# Mutating a minibinder against a Muribaculaceae site-specific integrase

Target integrase: MHRAFGLTQKYRKRLELGDISEGTVLRWERCVTYLKEYLKSHKKAEDIPLRDVTLPLIDDFELWLRTEKRCGHNCAIRYISTIRSVIRDAVNYKWLDVDPFYGKTYSKKKTNREHLSEAELNAIMSLDLKVLPRLEAVRDVFVFCCFTGLAFSDVSTLTADKIVTDADGELWIRKHREKTDELSSIPLLEIPRQIIEKYSDHKKIIGTDRLLPVLSNQRCNGYLKEIADLAGITKKLTTHVARHTFACLSLDNHVSIETISKMLGHSNIKTTQTYAKMQDKTISEDLVKMRRKFDGVVMA

Starting minibinder: MTEVERTARELFEGLTPAHALQVLRQIRARPPEDPPQAEFRAALLELFADESDNEEVRELAREVLRERRERR

The predicted pose of the binder on its target:
Amino acid sequence: MHRAFGLTQKYRKRLELGDISEGTVLRWERCVTYLKEYLKSHKKAEDIPLRDVTLPLIDDFELWLRTEKRCGHNCAIRYISTIRSVIRDAVNYKWLDVDPFYGKTYSKKKTNREHLSEAELNAIMSLDLKVLPRLEAVRDVFVFCCFTGLAFSDVSTLTADKIVTDADGELWIRKHREKTDELSSIPLLEIPRQIIEKYSDHKKIIGTDRLLPVLSNQRCNGYLKEIADLAGITKKLTTHVARHTFACLSLDNHVSIETISKMLGHSNIKTTQTYAKMQDKTISEDLVKMRRKFDGVVMA
Amino acid sequence: MTEVERTARELFEGLTPAHALQVLRQIRARPPEDPPQAEFRAALLELFADESDNEEVRELAREVLRERRERR
């Protein structure tokens, strides 16, 4: 009985002979690692007969990759394509009578890359929205996210105790992310500082401890469409575009990916105070060009 | 998925090919285990190699992965 992983040794031998590339074998071995994990957790097996590699199994494995391993669409399709190649070999060897992939088609998707150019961001910041307070608030929160990297959900829970002053007098946001509880450490540029100041009295009137007025994601996206129309922006403007804009803007201004990762709030620091101070200095130094470019800009 | 992997995916999804190549050059310039964020750089590198829809990005990412395996 021929088993699903039975070709692994044959592929190793073909690599030694130069018949297939190292990349081909590496792809198969990575695929085997994930498929073994899936089979162990869902089938309590280390391997299965080739005849049991059916379309329902393959579809369930794809779903598992997408949900449990958080593989993107293209990554999942690449692993499924690797399995398809092995099945084609098995059919050619007469180890399998029927190709379970017959009639099935997989297509890759393009990556979502919407972000604002600096010119587009300046156009949004220049809109005079004073007579349209809800549009003004959504625009200001969007711009705040572009210069801090915070998600809208993180901004919605931002309170004054998360704004701290370091030993050098520099203001920082120190906030644990809502989704992950990981710490974001973000120096406040002048633009986001101006936005916080703009809404300081609004907080007192409404009786909230929140720094900024953040609407639901759906309502923000609706108002962002209107803001884009007014600014002459043809891109689809959503709350996710702000964090993409933060990343691209930072990269354009030579901020390192390590600093961007820190500002986005990823988990990696069990920190002595000394190590935290060293990272703060690195982040601040990386942001010098951003400050040079954007401090002194006045929003409408 | 770990938080590191989630953060890497979010950054990956927002980058243009030009920005992805810039990031790959930064990753290439650092030793694989050099703190901080070695795990984050590794996660990004895997995403560029496996999931990018841009051939040049995938090829550079695979080249960097090859170099790291050889510990050159």
């Amino acid at each position: 009985m021929h088993r699903a992983f039975g070709l692994t040794q044959k592929y190793r031998k073909r690599l030694e002979l130069g018949d297939i590339s190292e990349g081909t074998v590496l792809r198969w071995e990575r695929c085997v690692t994930y498929l073994k994990e899936y089979l162990k957790s869902h089938k309590k097996a280390e391997d299965i007969p080739l005849r049991d590699v059916t379309l329902p199994l393959i579809d369930d494995f794809e779903l598992w990759l997408r949900t449990e391993k958080r593989c993107g669409h293209n990554c999942a399709i690449r692993y499924i394509s690797t399995i398809r190649s092995v099945i084609r070999d098995a059919v050619n060897y007469k180890w399998l009578d029927v190709d379970p992939f017959y009639g099935k088609t997989y297509s890759k998707k393009k990556t979502n890359r919407e972000h604002l150019s600096e010119a587009e961001l300046n156009a949004i910041m220049s809109l005079d929205l004073k007579v349209l307070p809800r549009l003004e608030a959504v625009r200001d929160v969007f711009v705040f996210c572009c210069f801090t990297g915070l998600a809208f959900s993180d901004v919605s829970t931002l309170t004054a105790d998360k704004i701290v002053t370091d030993a050098d007098g520099e203001l920082w946001i120190r906030k644990h992310r809502e989704k992950t509880d990981e710490l974001s450490s973000i120096p406040l540029l002048e633009i986001p500082r101006q936005i916080i100041e703009k809404y300081s009295d609004h907080k007192k009137i409404i009786g909230t401890d929140r720094l900024l007025p953040v609407l639901s994601n759906q309502r923000c996206n609706g108002y962002l469409k209107e803001i884009a129309d007014l600014a002459g922006i043809t891109k689809k403007l959503t709350t996710h575009v702000a964090r993409h804009t933060f990343a691209c803007l930072s990269l354009d201004n030579h901020v390192s990916i390590e600093t961007i990762s820190k500002m986005l709030g990823h988990s990696n620091i069990k920190t002595t105070q000394t190590y935290a101070k060293m990272q703060d200095k690195t982040i601040s130094e990386d942001l010098v060009k951003m400050r040079r470019k954007f401090d002194g800009v006045v929003m409408a | 998925m770990t938080e590191v992997e989630r953060t890497a995916r979010e950054l990956f999804e927002g980058l243009t090919p030009a920005h992805a190549l810039q990031v790959l050059r930064q990753i290439r310039a650092r030793p694989p285990e050099d703190p901080p964020q070695a795990e984050f750089r590794a996660a990004l590198l895997e995403l560029f190699a496996d999931e990018s829809d841009n051939e040049e990005v995938r090829e550079l990412a695979r080249e960097v992965l090859r170099e790291r395996r050889e510990r050159r």

The site combined a partly hydrophobic patch on the target (Leu251, Ile257, Leu264, His266) with an arginine-rich stretch (Arg30, Arg78, Arg113, Arg177, Arg243). The 72-residue binder met it with four helices and their connecting loops. All structures and binding effects here are computed predictions, presumably sensible but never measured. Each round mutated the parent, meaning the best design up to that point.

## Round 1: Val23→Trp, Pro36→Phe, Glu51→His

These mutations were predicted to destabilize the complex severely, and the parent stayed. Binder Val23 had rested on target Leu251 and Ile257, Pro36 had grazed target Glu258 and Tyr275, and Glu51 had hydrogen-bonded to the backbone of target Gly72. The larger rings may not have fitted, but the variant could not be placed reliably.

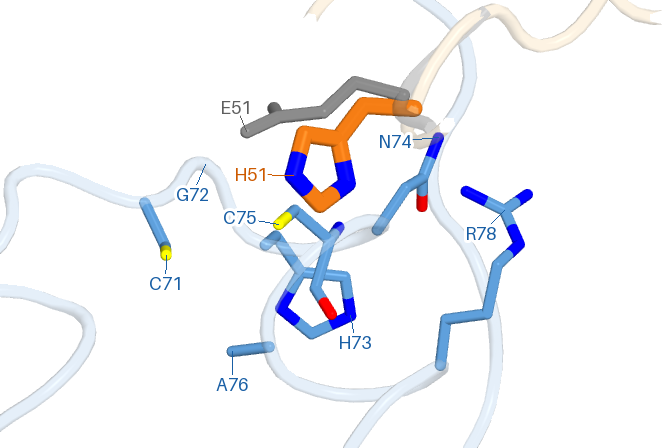
Glu51→His, laid onto the parent's pose near target Gly72 and Cys75, with the old side chain gray, the new one orange and target residues blue. These views use one predicted model apiece and draw its polar contacts as dashes; the discussion ignores those that don't recur across predictions.

## Round 2: Val4→Ile, Gln37→Lys

The pair was predicted to destabilize the complex and was dropped. Ile4 lost valine's contact with target His266. Lys37 still lay against target Glu258, but binder Arg30 lost its salt bridge there, perhaps through competition between the two positive charges.

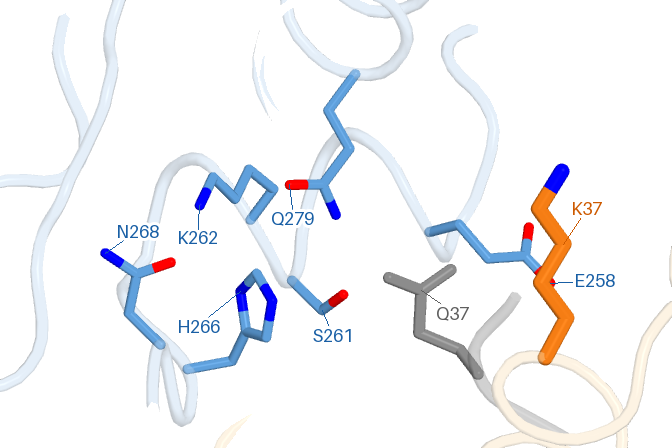
Gln37→Lys near target Glu258, Ser261 and Lys262.

## Round 3: Arg9→Gly, Phe40→Asn, Arg41→Lys

A large predicted destabilization ruled out this variant. Binder Phe40 had covered target Ile257, Ser261 and His266, Arg41 had paired with target Glu258, and Arg9 had bonded to the backbone of target Arg70. No dependable pose emerged. Losing the aromatic ring or putting flexible glycine in helix 1 could each have been costly.

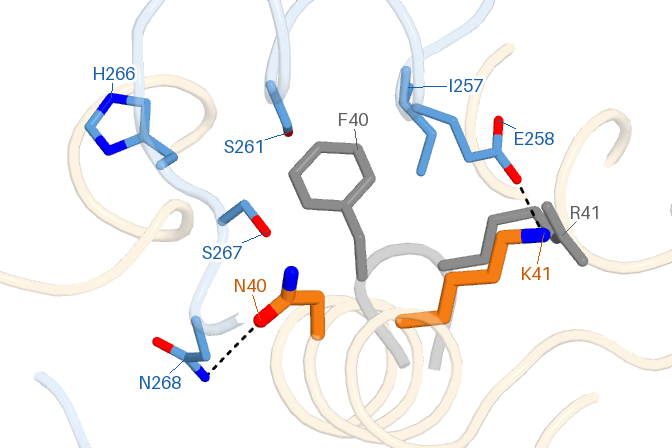
Phe40→Asn and Arg41→Lys near target Ile257, Glu258 and Ser261.

## Round 4: Leu11→Lys

This mutation was predicted to destabilize the complex greatly and was discarded. Leu11, in helix 1, had only brushed target Ala247 and Ile260, yet the lysine variant had no convincing placement. A charge was probably hard to accommodate in these nonpolar surroundings.

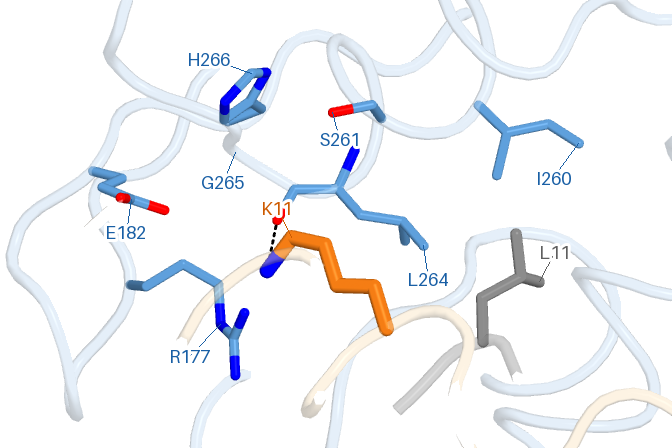
Leu11→Lys near target Ile260 and Leu264.

## Round 5: Glu3→Ala

Alanine was predicted to stabilize the complex, and the variant became the parent. Glu3 had formed a salt bridge with target Arg177 and touched Thr180. Ala3 packed against target Thr180 and Glu182, while binder Glu10 took over the bridge. The mutation plausibly removed an acid from beside Glu182 without leaving Arg177 unpaired.

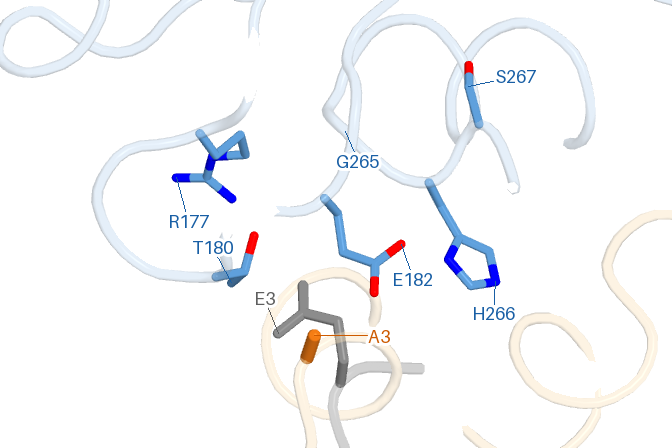
Glu3→Ala near target Arg177, Thr180 and Glu182.

## Round 6: Val23→Ile, Glu51→Arg

Together these were predicted to destabilize the complex, so neither was kept. Ile23 retained valine's contacts with target Leu251 and Ile257, but Arg51 lost glutamate's contact with target Cys75, and the binder shifted. Arginine may have been a poor match so close to target Arg78.

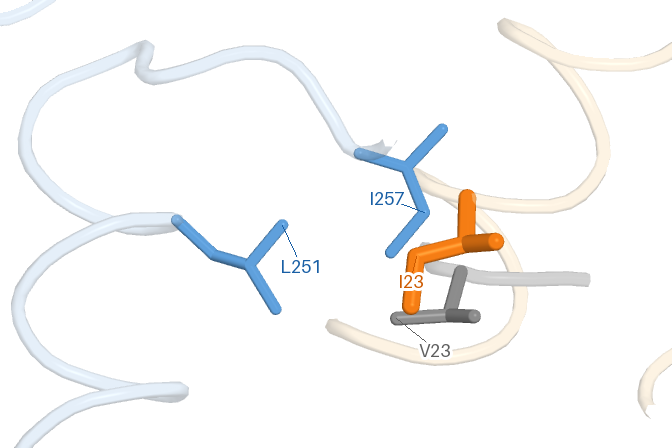
Val23→Ile beside target Leu251 and Ile257.

## Round 7: Thr16→Ser, Gln37→Met

Predicted stability hardly moved, and the parent was retained. Loop residue 16 stayed at the fringe of target Arg113 and His115. In helix 3, Met37 gave up glutamine's hydrogen bond to target Ser261 and spread across Glu258, Lys262 and His266, possibly an even trade.

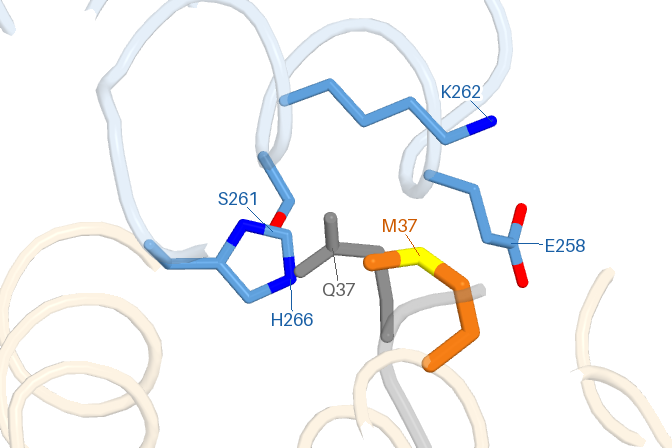
Gln37→Met among target Glu258, Ser261, Lys262 and His266.

## Round 8: His19→Gln, Gln26→Glu, Glu51→Asp

This set was rejected, having been predicted to destabilize the complex sharply. Gln19 preserved histidine's contacts, including the hydrogen bond to target Asp252, and Asp51 gained backbone bonds to target Gly72 and Cys75. Glu26, however, lost the bond to the backbone of target Ile257. Glutamate lacks glutamine's hydrogen-bond donor, which makes it a plausible but unproven cause.

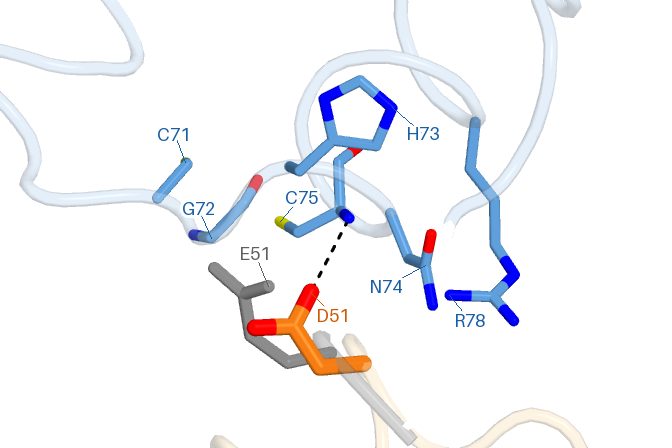
Glu51→Asp near target Gly72, Asn74 and Cys75.

## Round 9: Glu10→Arg, Arg30→Lys, Asp53→Ser

The combination was predicted to destabilize the complex and went no further. Binder Glu10 had bridged target Arg177 and Arg243, whereas Arg10 faced them with a like charge. Ser53 bonded to target Thr111 but lost the salt bridge to Arg113, and binder Lys30 made no lasting contact. Poorer charge matching probably explained the result.

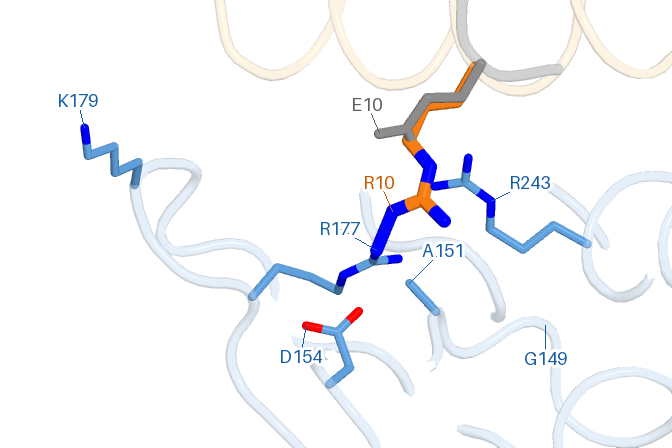
Glu10→Arg near target Arg177 and Arg243.

## Round 10: Val4→Pro, Thr7→Ile

These helix 1 mutations were predicted to stabilize the complex, and both were carried forward. Thr7 had touched target Leu264, while Ile7 also reached Ser261 and His266. Pro4 stayed on target His266, and binder Arg6 gained a salt bridge with target Glu182. Added hydrophobic packing may have helped, and proline is often tolerated in a helix's first turn, but neither mutation was tested alone.

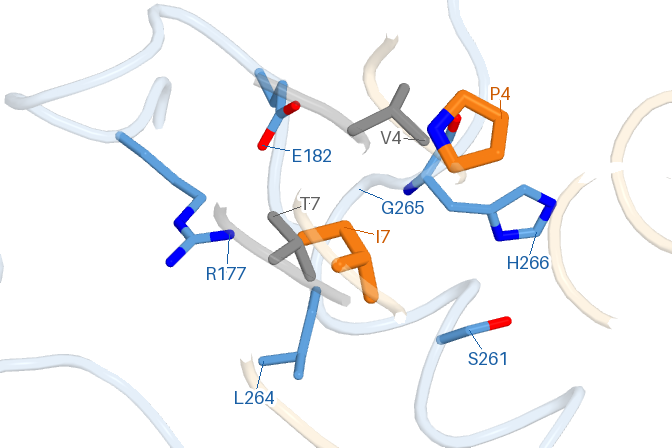
Val4→Pro and Thr7→Ile near target Ser261, Leu264 and His266.

## Round 11: Glu10→Ser, Glu13→Gln, Phe40→Leu

The prediction was a much less stable complex, so the parent stood. Ser10 lost the salt bridge to target Arg177, and Gln13 remained peripheral. Leu40 scarcely reached target Ile257 and Ser261, on which phenylalanine had rested. Binder Leu11 also lost contact with target Ile260. Both charge pairing and packing seem to have suffered.

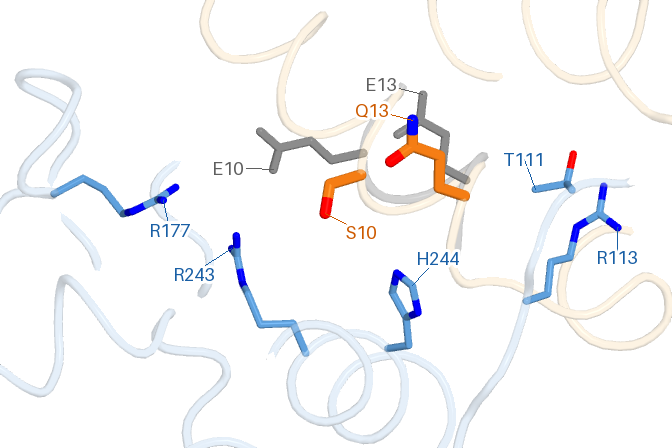
Glu10→Ser and Glu13→Gln near target Arg113, Arg177 and Arg243.

## Round 12: Gly14→Lys, Phe40→Leu

This pair was predicted to destabilize the complex heavily and was set aside. Where glycine had made little contact, Lys14 pressed on target Arg243 and His244, bringing like charges together. Leu40 left target Ile257 and Ser261 for Glu258. Binder Leu11 again came away from target Ile260, hinting that Phe40 supported the neighboring packing.

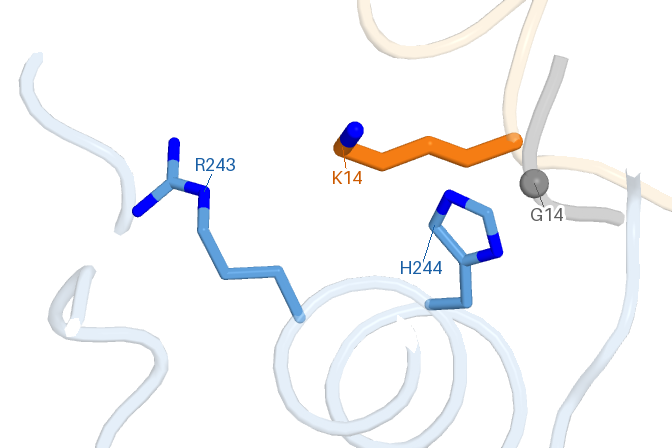
Gly14→Lys beside target Arg243 and His244.

## Round 13: Ala3→Leu, Asp53→Glu, Arg58→Gln

Predicted to destabilize the complex strongly, these mutations were not adopted. Leu3 exchanged contact with target His266 for Thr180. Glu53 lost aspartate's bonds to target Thr111 and Arg113, suggesting that length mattered in this loop as well as charge. Gln58 removed a positive charge near target Arg78 but also lost its packing there.

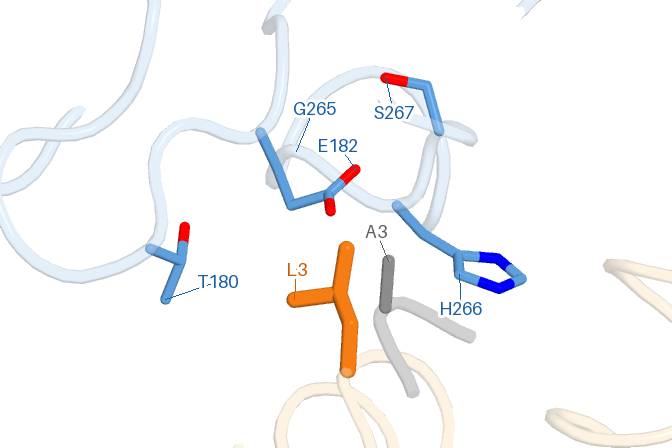
Ala3→Leu near target Thr180, Glu182 and His266.

## Round 14: Leu24→Ile, Asp50→Glu, Arg58→Met

The trio was predicted to stabilize the complex and formed the new parent. In helix 4, Met58 packed on target Arg78 as arginine had, without the like charge. Glu50 kept the salt bridge to target Arg30 and added contact with Cys75, while residue 24 stayed off the interface. Binder Glu55 also paired with target Lys108. Relieved repulsion was a likely contributor, though it was not isolated.

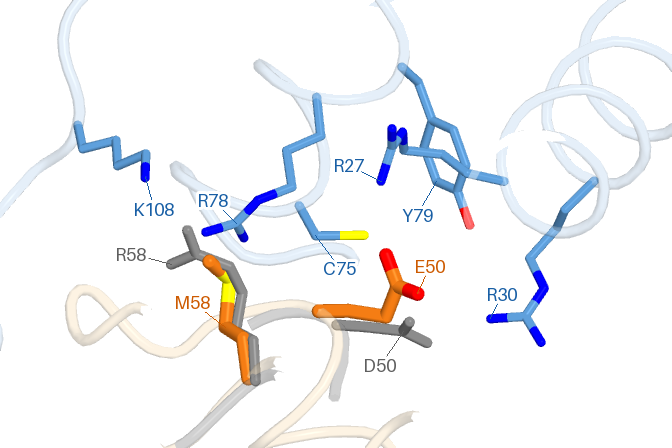
Asp50→Glu and Arg58→Met near target Arg30, Cys75 and Arg78.

## Round 15: Leu11→His

Histidine was predicted to destabilize the complex severely, so leucine remained. Leu11 had packed on target Ile260 and Leu264. His11 lost Leu264 but reached target Ile257 and hydrogen-bonded to Ser261. As with lysine, burying a polar group probably carried a cost, which the new bond did not repay.

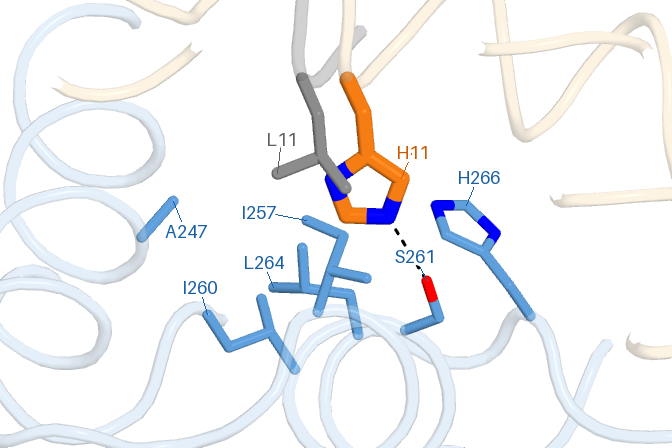
Leu11→His among target Ile257, Ile260, Ser261 and Leu264.

## Round 16: Ala42→Gly, Glu50→Asp

These left predicted stability essentially unchanged, and the parent was kept. Residue 42 had no persistent target contact in either form. Asp50 retained its backbone bond to target Arg78 but lost contact with Arg30 and Cys75. This suggested that Glu50 was not the main source of the gain in round 14.

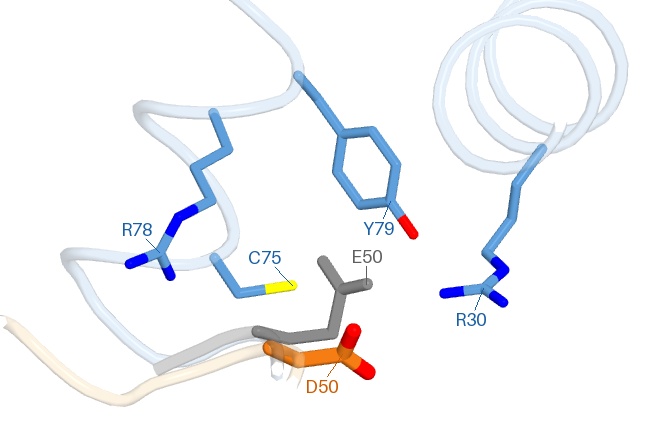
Glu50→Asp near target Arg30, Cys75 and Arg78.

## Round 17: Gln22→Lys

The mutation was predicted to be about neutral for the complex and was not taken up. Both side chains hydrogen-bonded to the backbone of target Leu251, so either donor apparently served at this helix 2 position.

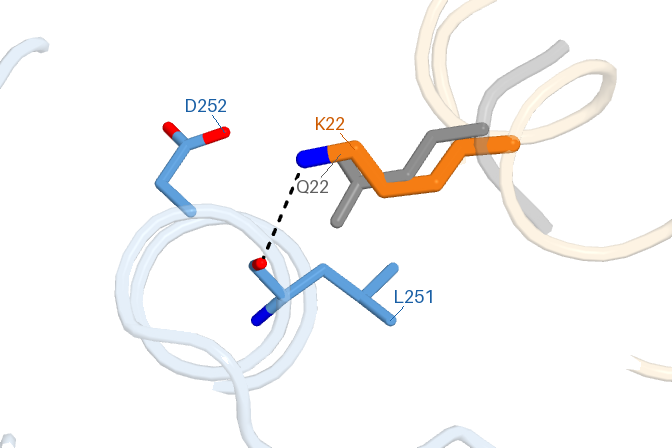
Gln22→Lys near target Leu251 and Asp252.

## The resulting design

The best design came from round 14: MTAPERIARELFEGLTPAHALQVIRQIRARPPEDPPQAEFRAALLELFAEESDNEEVMELAREVLRERRERR

It carried Glu3→Ala, Val4→Pro, Thr7→Ile, Leu24→Ile, Asp50→Glu and Arg58→Met. Its interface was modelled with confidence, and it was predicted to form a far more stable complex than the starting binder.

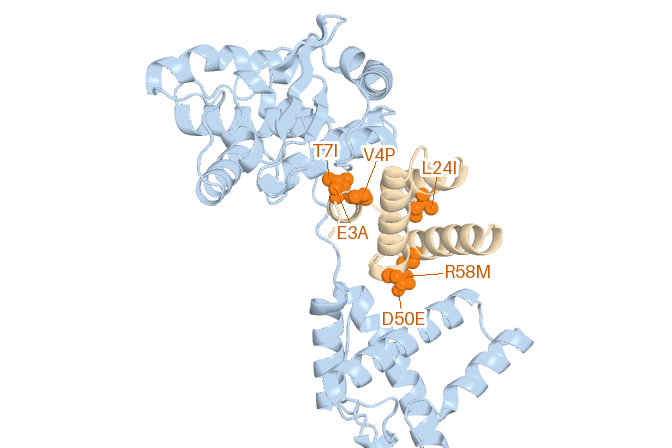
The final complex, with the target pale blue, the binder pale orange and side chains that differ from the start as orange spheres.

## What this target wants from a binder

The predictions favored hydrophobic side chains at binder positions 7, 11, 23 and 40, covering target Leu251, Ile257, Ile260 and Leu264. The evidence was clearest for Leu11, where lysine and histidine each caused a large predicted loss on their own. Every variant lacking Phe40 also fared badly, though always with other mutations present. Alanine beat glutamate at position 3.

Around this patch, the favored designs paired acids with target arginines: binder Glu10 with Arg177 and Arg243, and the short Asp53 with Arg113. They placed uncharged Met58 against target Arg78 and kept hydrogen bonds from binder His19 and Gln26 to target Asp252 and the Ile257 backbone, respectively. Binder positions 22 and 50 appeared more forgiving.

The predictions argued against polar residues at binder position 11 and, less directly, against shrinking Phe40 or placing positive charges at positions 10, 14 and 51.